The target is a stress-response A/B barrel domain-containing protein from the fungus Sporothrix, and the binder is a nanobody.

Target sequence: MTITHVVLLQFKDSADAEGLKAGLEQFLNLTQTCVHPTTQKPYVLSMQGGKDTSIEHFQNGHTHAFVAEFATVEDLEYYVKEDPVHQAFLRDTFPLVEKITTMNFESGKL

Starting nanobody: EVQLVESGGGLVQAGGSLRLSCVASGITLENRFLAWYRQPPGNERDWVATIGDAMIIDADSVKGRFTVSRDNAKNTLYLQMNSLEPEDTATYYCWDMNDGIWGQGTLVTVSS

The two are predicted to dock like this:
């Protein structure tokens, strides 16, 4: 059973559009660049995401959403706590972020 | 009413240390993304660090010198600042990234 990791982001109005786009393309590419320290193999099973296209305006100011999948909670914990590629991405991204909401779940566990 | 209140700022010699506190009321800090920002005199607010429940990320300019931590029992966010430099002089703010709530700030002055 995989772990799904959901991230909703609001980026600052002052964020540079070209730089933000390039950084978010790197976010999508974490499936290739994040590797497990033991196996040296990719461990982020998937990453989907993009700019909000909502027409109902219930997004509560969030401008982008991303959804990733991990095989285990241990892989998610490594991703969040230790992965140097993910940490470098966050260091470049958090200065541009106005608001963030995250959620994790296993499909079907209610 | 939700409030974030920073304290612990003051005047310190270069090379010294300070510990800043940010106490929350009206919200529980557990399970939130929290950040420290600083505003040097005459400049915009700069990101210092972000802490979530499972992660801490800091800016390169403070890496190795500043440590962010959280005490959920006291509903308090901390910034331990070591090896302070005059360039660290700023008003320091805590910020709740989930709801976009800022504290009032605490001034840190580092003299040479």
């Amino acid at each position: 059973m995989t772990i799904t990791h959901v991230v909703l982001l609001q980026f600052k109005d002052s964020a540079d559009a070209e730089g933000l786009k390039a950084g978010l393309e790197q976010f999508l590419n974490l499936t290739q660049t994040c590797v497990h320290p033991t196996t040296q193999k990719p461990y982020v099973l998937s990453m989907q995401g993009g700019k909000d296209t909502s027409i109902e305006h219930f997004q509560n100011g969030h401008t982008h959403a991303f959804v990733a999948e991990f095989a285990t909670v241990e892989d998610l914990e490594y991703y969040v706590k230790e992965d140097p590629v993910h940490q470098a991405f966050l260091r470049d991204t958090f200065p541009l972020v106005e608001k963030i909401t995250t959620m994790n779940f296993e499909s079907g566990k209610l | 009413e939700v409030q974030l209140v920073e304290s612990g700022g003051g005047l310190v010699q270069a090379g010294g240390s300070l510990r800043l506190s940010c106490v929350a009321s009206g919200i529980t800090l557990e399970n939130r993304f929290l950040a420290w920002y600083r505003q040097p005199p005459g400049n915009e607010r700069d990101w210092v660090a972000t802490i979530g429940d499972a992660m801490i990320i800091d800016a390169d300019s403070v890496k190795g010198r500043f440590t962010v931590s959280r005490d959920n029992a006291k509903n308090t966010l901390y910034l331990q600042m070591n090896s302070l430099e005059p360039e660290d002089t700023a008003t320091y703010y805590c910020w709740d990234m989930n709801d976009g709530i800022w504290g009032q700030g605490t001034l840190v002055t580092v003299s040479s």

The site has a helical side, where target Val80, Leu90, Phe94 and Pro95 offer hydrophobic surface among Lys81, Gln87 and Arg91. Target Val97 then leads into a strand running from Glu98 to Thr102. Numbering is sequential along each chain and follows no antibody scheme.

Everything said here about structures and binding comes from computational prediction, not measurement. Each trial edits the best design so far, called the template.

## Trial 1

Q: What do Ile57Val in CDR2 and Gly100Ala in CDR3 do to affinity?

A: Predicted affinity increases, and both edits enter the template. Ile57 lies against target Gln87, Leu90, Arg91 and Phe94, whereas the smaller valine keeps only Leu90. Ala100 grazes target Glu98, where glycine has no steady contact. These contacts do not explain the gain, although alanine may help by stiffening the loop.

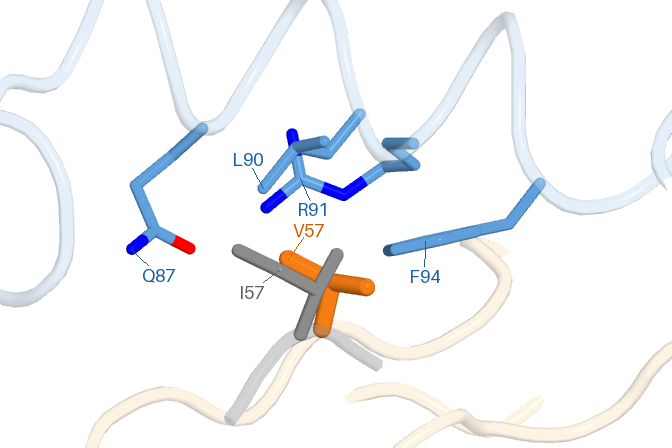
Ile57Val, with the old side chain gray, the new one orange, and target Gln87, Leu90, Arg91 and Phe94 blue. Each close-up shows one of several predicted models, with close polar atoms joined by dashes; a bond that most other predictions lack is treated as absent in the text.

## Trial 2

Q: Is a variant with Asp99Glu and Ala100Met, both in CDR3, preferred over the template?

A: No, the template is predicted to bind better. Glu99 loses aspartate's faint contact with target Lys99, while Met100 reaches beyond alanine to rest against target Gln10, Glu98 and Lys99. Laying a greasy side chain across polar residues may bring little reward, but either edit could cause the decline.

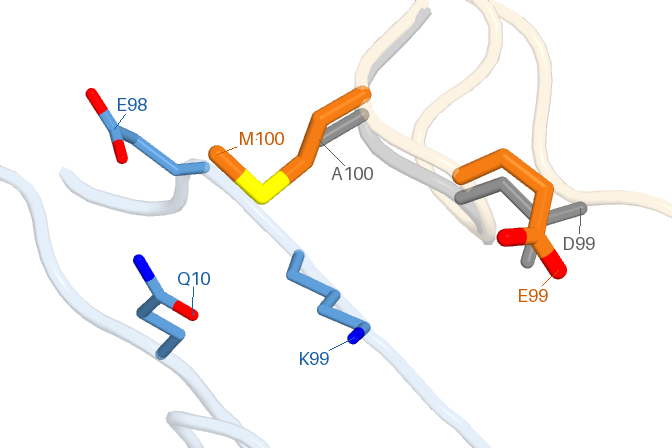
Ala100Met and Asp99Glu with target Gln10, Glu98 and Lys99.

## Trial 3

Q: How does binding shift, if at all, with Phe33Pro in CDR1 and Met97Thr in CDR3?

A: Predicted binding shifts sharply downward. In the template, Phe33 covers target Ile100 and Thr102. Met97 nestles against target Phe94, Val97 and Ile100, with a backbone-to-backbone hydrogen bond to the last. The variant cannot be placed reliably, so its contacts are unknown. Shrinking both side chains plausibly removes much of the hydrophobic hold on the strand.

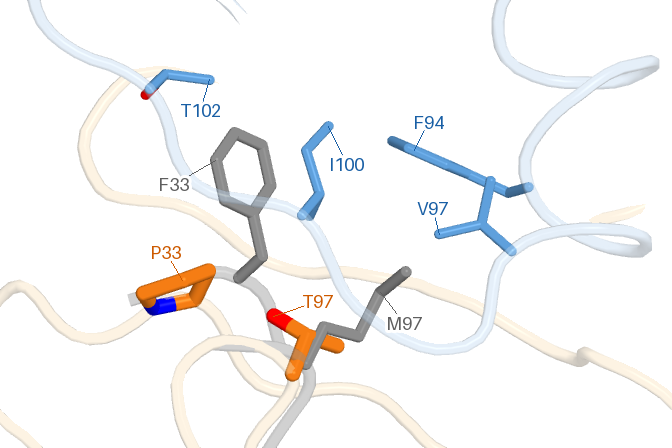
Met97Thr and Phe33Pro with target Phe94, Val97, Ile100 and Thr102.

## Trial 4

Q: Would you expect Val57Ala in CDR2 and Asn98His in CDR3 to change the stability of the complex?

A: Yes, it is predicted to be destabilised. Ala57 meets target Phe94 instead of Leu90, and binder Met55 loses target Val80. Asn98 hydrogen-bonds to the backbone of target Ile100, whereas histidine only skims the strand from Lys99 to Thr101. The lost bond and the altered packing may both contribute.

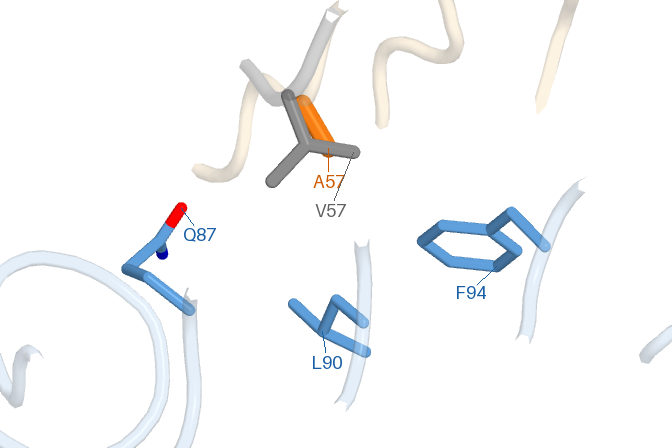
Val57Ala with target Gln87, Leu90 and Phe94.

## Trial 5

Q: Do the CDR2 edits Ala54Asp and Ile56Val make a better binder than the template?

A: No, the two are predicted to be on par, and the template stays. Asp54 rests against target Lys81 as alanine does, with no salt bridge despite the opposite charges. Val56 gives up isoleucine's marginal contact with target Gln87. Both positions appear peripheral.

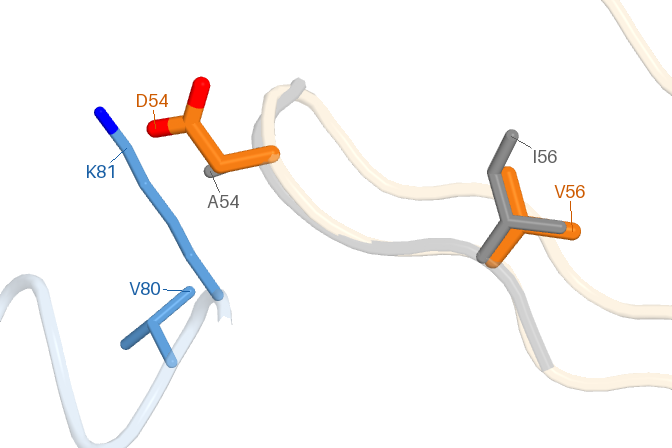
Ala54Asp and Ile56Val with target Val80 and Lys81.

## Trial 6

Q: What is the effect on affinity of Phe33Pro in CDR1 with Val57Asp in CDR2?

A: Predicted affinity falls steeply, and no dependable binding arrangement emerges. Proline removes the ring that covers target Ile100 and Thr102, and it constrains the backbone. Aspartate puts a charge where valine meets the hydrophobic target Leu90. Both Pro33 variants fare badly, which makes proline a suspect, though neither tests it alone.

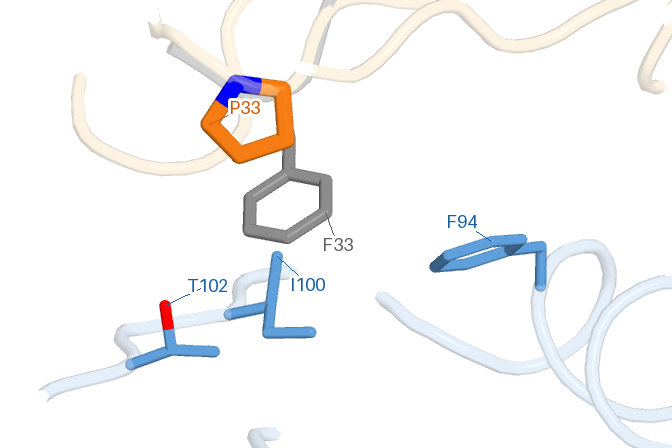
Phe33Pro, laid onto the template's pose, with target Phe94, Ile100 and Thr102.

## Trial 7

Q: Would Met55Trp in CDR2 with Ala100Trp in CDR3 be preferred for engaging the target?

A: No, the template is expected to bind far better. Its flexible Met55 fits against target Val80 and Phe94, and its Ala100 just reaches target Glu98. A rigid indole may be too bulky at either position, but the variant's placement is too uncertain to show a clash.

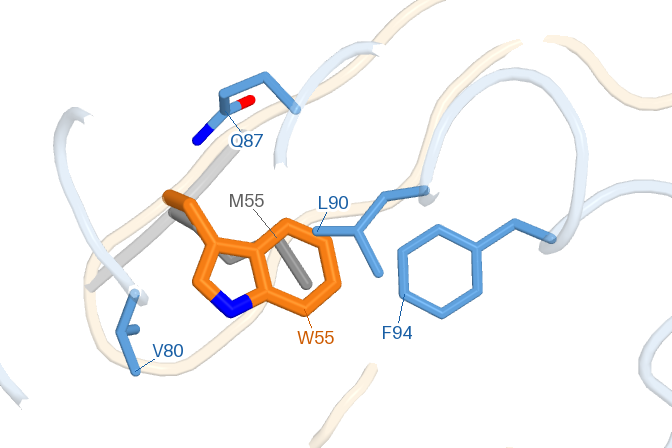
Met55Trp, laid onto the template's pose, with target Val80, Gln87, Leu90 and Phe94.

## Trial 8

Q: Which way, if either, does binding move with Phe33Trp in CDR1 and Trp95Arg in CDR3?

A: Predicted binding moves sharply upward, and both edits join the template. Trp33 keeps phenylalanine's packing against target Ile100 and Thr102 and adds a hydrogen bond to Thr102, which a phenyl ring cannot offer. Arg95 lies against target Glu98 as tryptophan does, and its positive charge adds a salt bridge.

Elsewhere, binder Tyr37 loses its hydrogen bond to target Lys12, and binder Met97 trades packing against target Phe94 and Ile100 for Glu98. The new polar pairings plausibly outweigh these losses, though the credit cannot be divided between the edits.

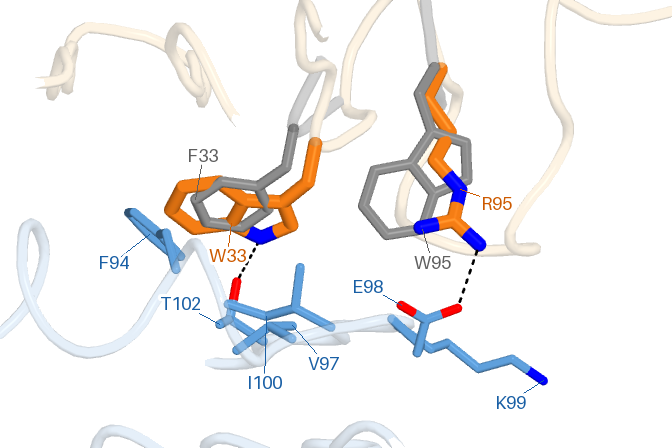
Phe33Trp and Trp95Arg with target Phe94, Val97, Glu98, Lys99, Ile100 and Thr102.

## Trial 9

Q: Do the CDR3 edits Asn98Lys and Ala100Gly stabilise or destabilise the complex?

A: The modelled complex is strongly destabilised. In this template, Asn98 only brushes target Lys99, Ile100 and Thr101. Lysine loses the touch on Thr101 and brings a positive charge near target Lys99. Gly100 drops alanine's light contacts with target Glu98 and Lys99. Repulsion and a looser loop may outweigh a new hydrogen bond from binder Arg95 to the backbone of target Glu98.

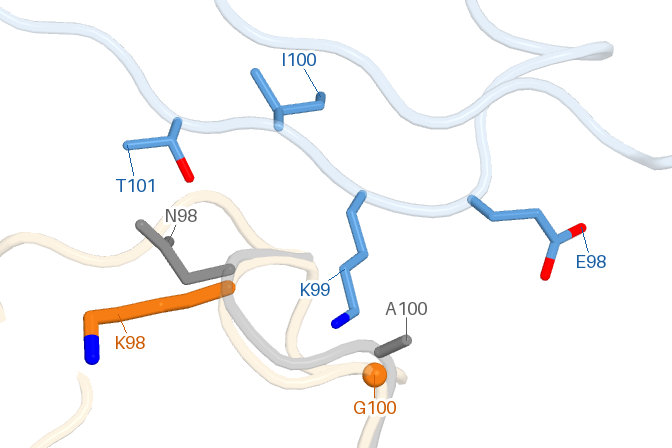
Asn98Lys and Ala100Gly with target Glu98, Lys99, Ile100 and Thr101.

## Trial 10

Q: Is the version with Val57Ala in CDR2 and Asn98Tyr in CDR3 a better binder?

A: No, it is predicted to be much poorer. Val57 now touches target Leu90, Arg91 and Phe94, and alanine retains only Phe94. Tyr98 replaces asparagine's light contacts with packing against target Thr101. Target Phe94 gains binder Trp33 but loses binder Met55, while binder Ala100 settles against target Lys99. As in trial 4, alanine may be too short for the helical surface.

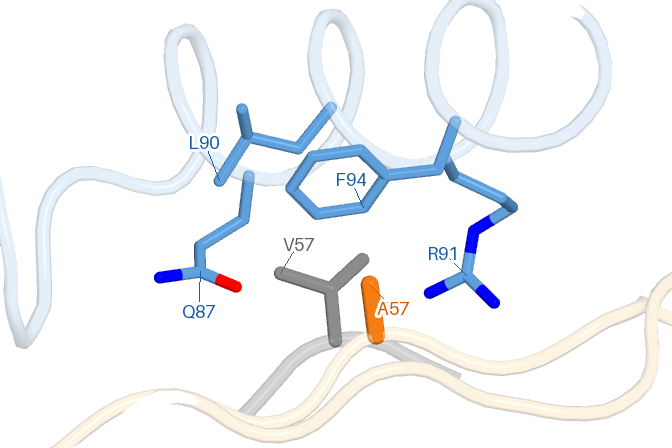
Val57Ala with target Gln87, Leu90, Arg91 and Phe94.

## Trial 11

Q: How do Thr50Trp in CDR2 and Arg95Ile in CDR3 affect affinity?

A: Computed affinity decreases greatly. Trp50 keeps threonine's contact with target Phe94 and also reaches target Ile100, but Ile95 loses both the packing and the salt bridge with target Glu98. Binder Met55 leaves target Phe94, and binder Tyr37 gains a hydrogen bond to the backbone of target Val97. The missing charge pair is a likely cost, and crowding by Trp50 may add to it.

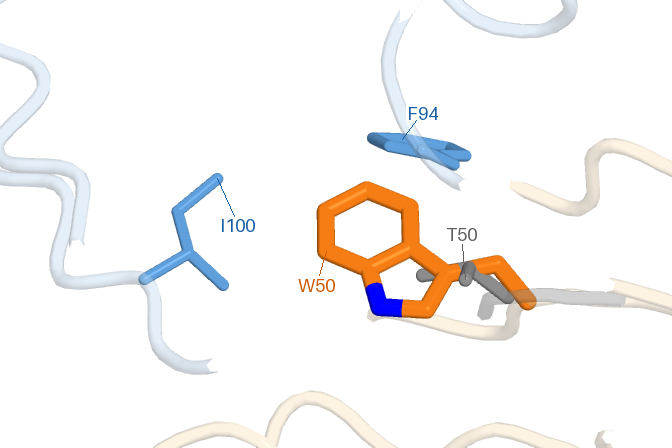
Thr50Trp with target Phe94 and Ile100.

## Trial 12

Q: Should we prefer Ile56Asp in CDR2 with Asn98Arg in CDR3 to the template?

A: No, predicted binding is far better for the template. Asp56 loses a slight contact with target Gln87, and Arg98 merely grazes target Lys99 and Ile100. Binder Trp33 lets go of target Thr102 entirely, and binder Met55 loses target Phe94. New hydrogen bonds from binder Tyr37 and Arg95 to the target backbone do not compensate. A positive charge beside target Lys99 is again a possible cause.

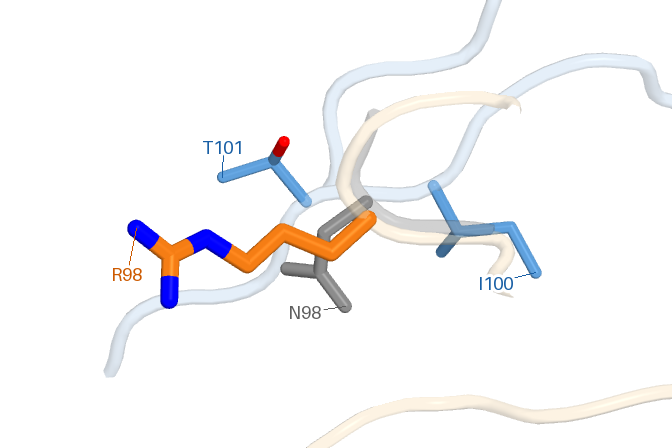
Asn98Arg with target Ile100 and Thr101.

## Trial 13

Q: Does binding shift with Ala54Leu in CDR2 and Ala100Ser in CDR3?

A: Predicted binding stays about level, so neither edit is kept. Leu54 adds target Val80 to alanine's contact with Lys81. Ser100 hydrogen-bonds to the backbone of target Glu98, which alanine only brushes. The added contacts bring no evident benefit, perhaps because ordering these side chains and displacing water cost as much as they return.

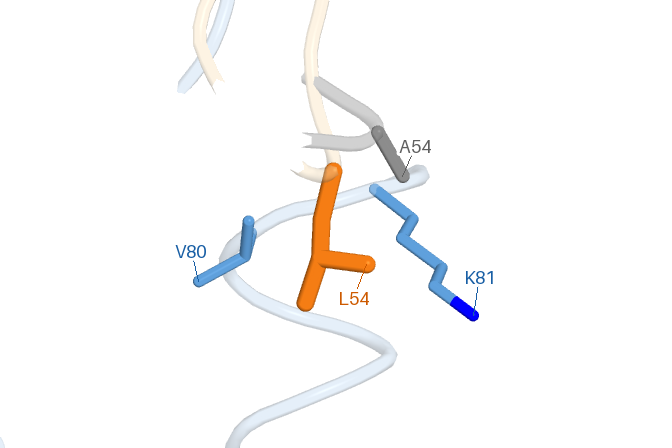
Ala54Leu with target Val80 and Lys81.

## Trial 14

Q: What would you expect Met55Leu in CDR2 and Arg95Trp in CDR3 to do to the stability of the complex?

A: Predicted stability drops substantially. Met55 spans target Val80, Leu90 and Phe94, while the branched leucine meets Gln87 and Leu90. Trp95 still lies against target Glu98 but cannot form the salt bridge. Some earlier contacts return, including binder Tyr37 with target Lys12 and binder Met97 with target Ile100, but they seem a poor exchange.

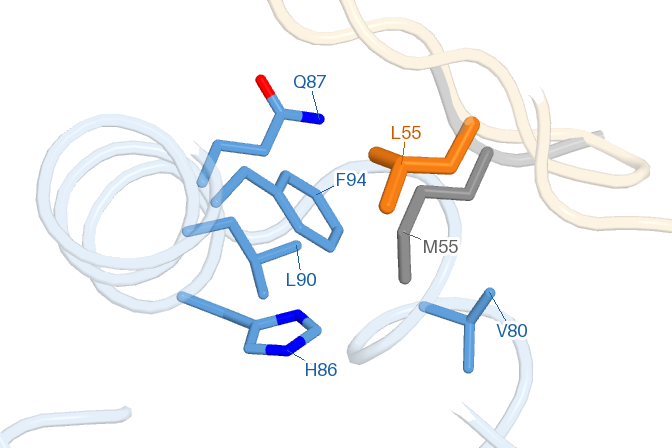
Met55Leu with target Val80, His86, Gln87, Leu90 and Phe94.

## Trial 15

Q: Does Asp58Tyr in CDR2 with Arg95Trp in CDR3 give a better binder than the template?

A: No, it is expected to be a far poorer one. Asp58 hydrogen-bonds through its backbone to target Arg91, which Tyr58 hardly reaches. Trp95 sits against target Val97 and Glu98 without a salt bridge. Every variant that replaces Arg95 falls heavily, which points to its charge, although each carries a second edit.

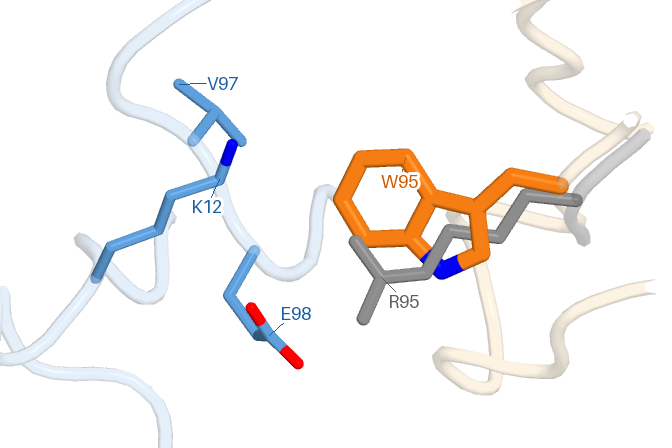
Arg95Trp with target Lys12, Val97 and Glu98.

## Trial 16

Q: What happens to affinity with Thr50Leu in CDR2 and Asp99Trp in CDR3?

A: Modelled affinity decreases sharply. Each position keeps its partner, with Leu50 against target Phe94 and Trp99 lightly touching target Lys99. However, binder Met55 and Val57 both lose target Phe94, even as binder Arg95 gains a hydrogen bond to the target backbone. As in trial 11, a larger residue at position 50 may displace its neighbours. Removing a negative charge near target Lys99 could also hurt.

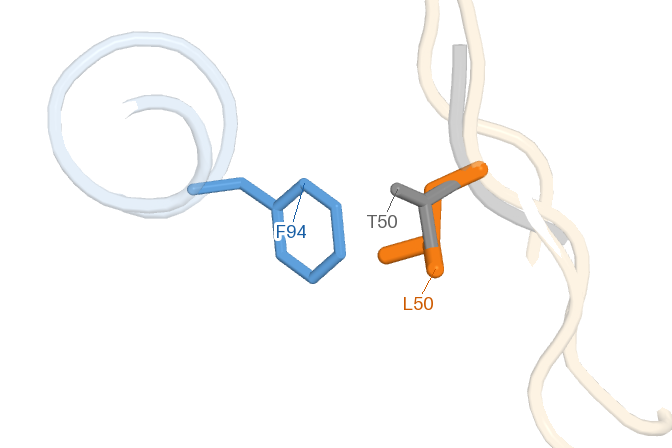
Thr50Leu with target Phe94.

## Trial 17

Q: Is a variant with Asp58Glu in CDR2 and Asn98Ile in CDR3 preferred over the template?

A: No, the template is predicted to bind better. Glu58 preserves the backbone hydrogen bond to target Arg91. Ile98 skims target Lys99 and Ile100 but no longer Thr101, and binder Ala100 settles against target Lys99. These small changes do not clearly explain the decline, though asparagine may suit the loop's shape better.

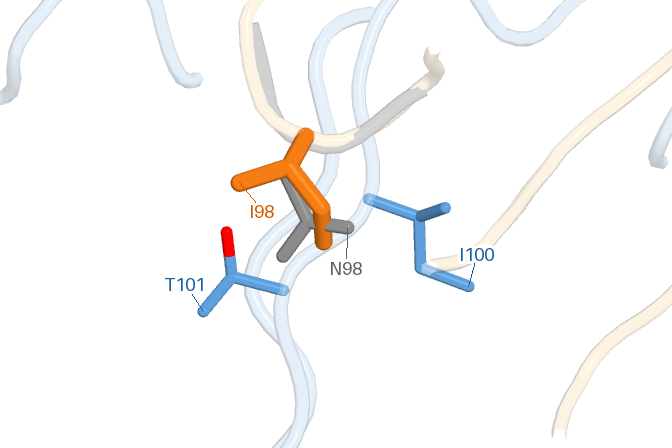
Asn98Ile with target Ile100 and Thr101.

## What this target wants

The best design comes from trial 8 and carries Phe33Trp, Ile57Val, Trp95Arg and Gly100Ala. It is predicted to bind far better than the starting nanobody, and its interface is modelled with confidence.

Final nanobody: EVQLVESGGGLVQAGGSLRLSCVASGITLENRWLAWYRQPPGNERDWVATIGDAMIVDADSVKGRFTVSRDNAKNTLYLQMNSLEPEDTATYYCRDMNDAIWGQGTLVTVSS

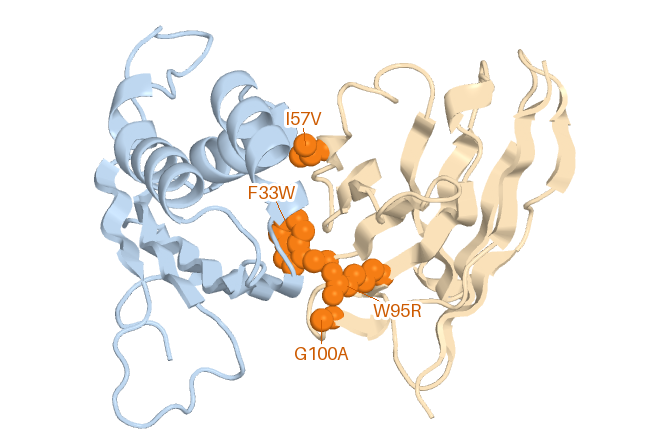
The final complex, with the target pale blue, the binder pale orange and the side chains that differ from the start as orange spheres.

Along the strand, the predictions favor packing combined with a matched polar group. Binder Trp33 covers target Ile100 and hydrogen-bonds to Thr102, while binder Arg95 pairs with target Glu98. Binder Met97 rests against target Val97 and Glu98 and joins its backbone to that of target Ile100.

On the helical side, they favor moderately sized, uncharged side chains around target Phe94: the binder's small Thr50, flexible Met55 and compact Val57, supported by framework Trp47. Target Arg91 is held by the backbone of binder Asp58 and a salt bridge from binder Asp60, despite the like charge of binder Lys63 nearby. Binder position 54 appears tolerant, and alanine or serine suits binder position 100.

Because the edits come in pairs, the warnings are inferences. In the binder, the predictions disfavor proline at 33, extra bulk at 50, alanine or aspartate at 57, and large residues at 100. They also favor keeping Met55, Arg95 and Asn98, the last despite its light contacts. Extra contact alone is no reason to keep an edit.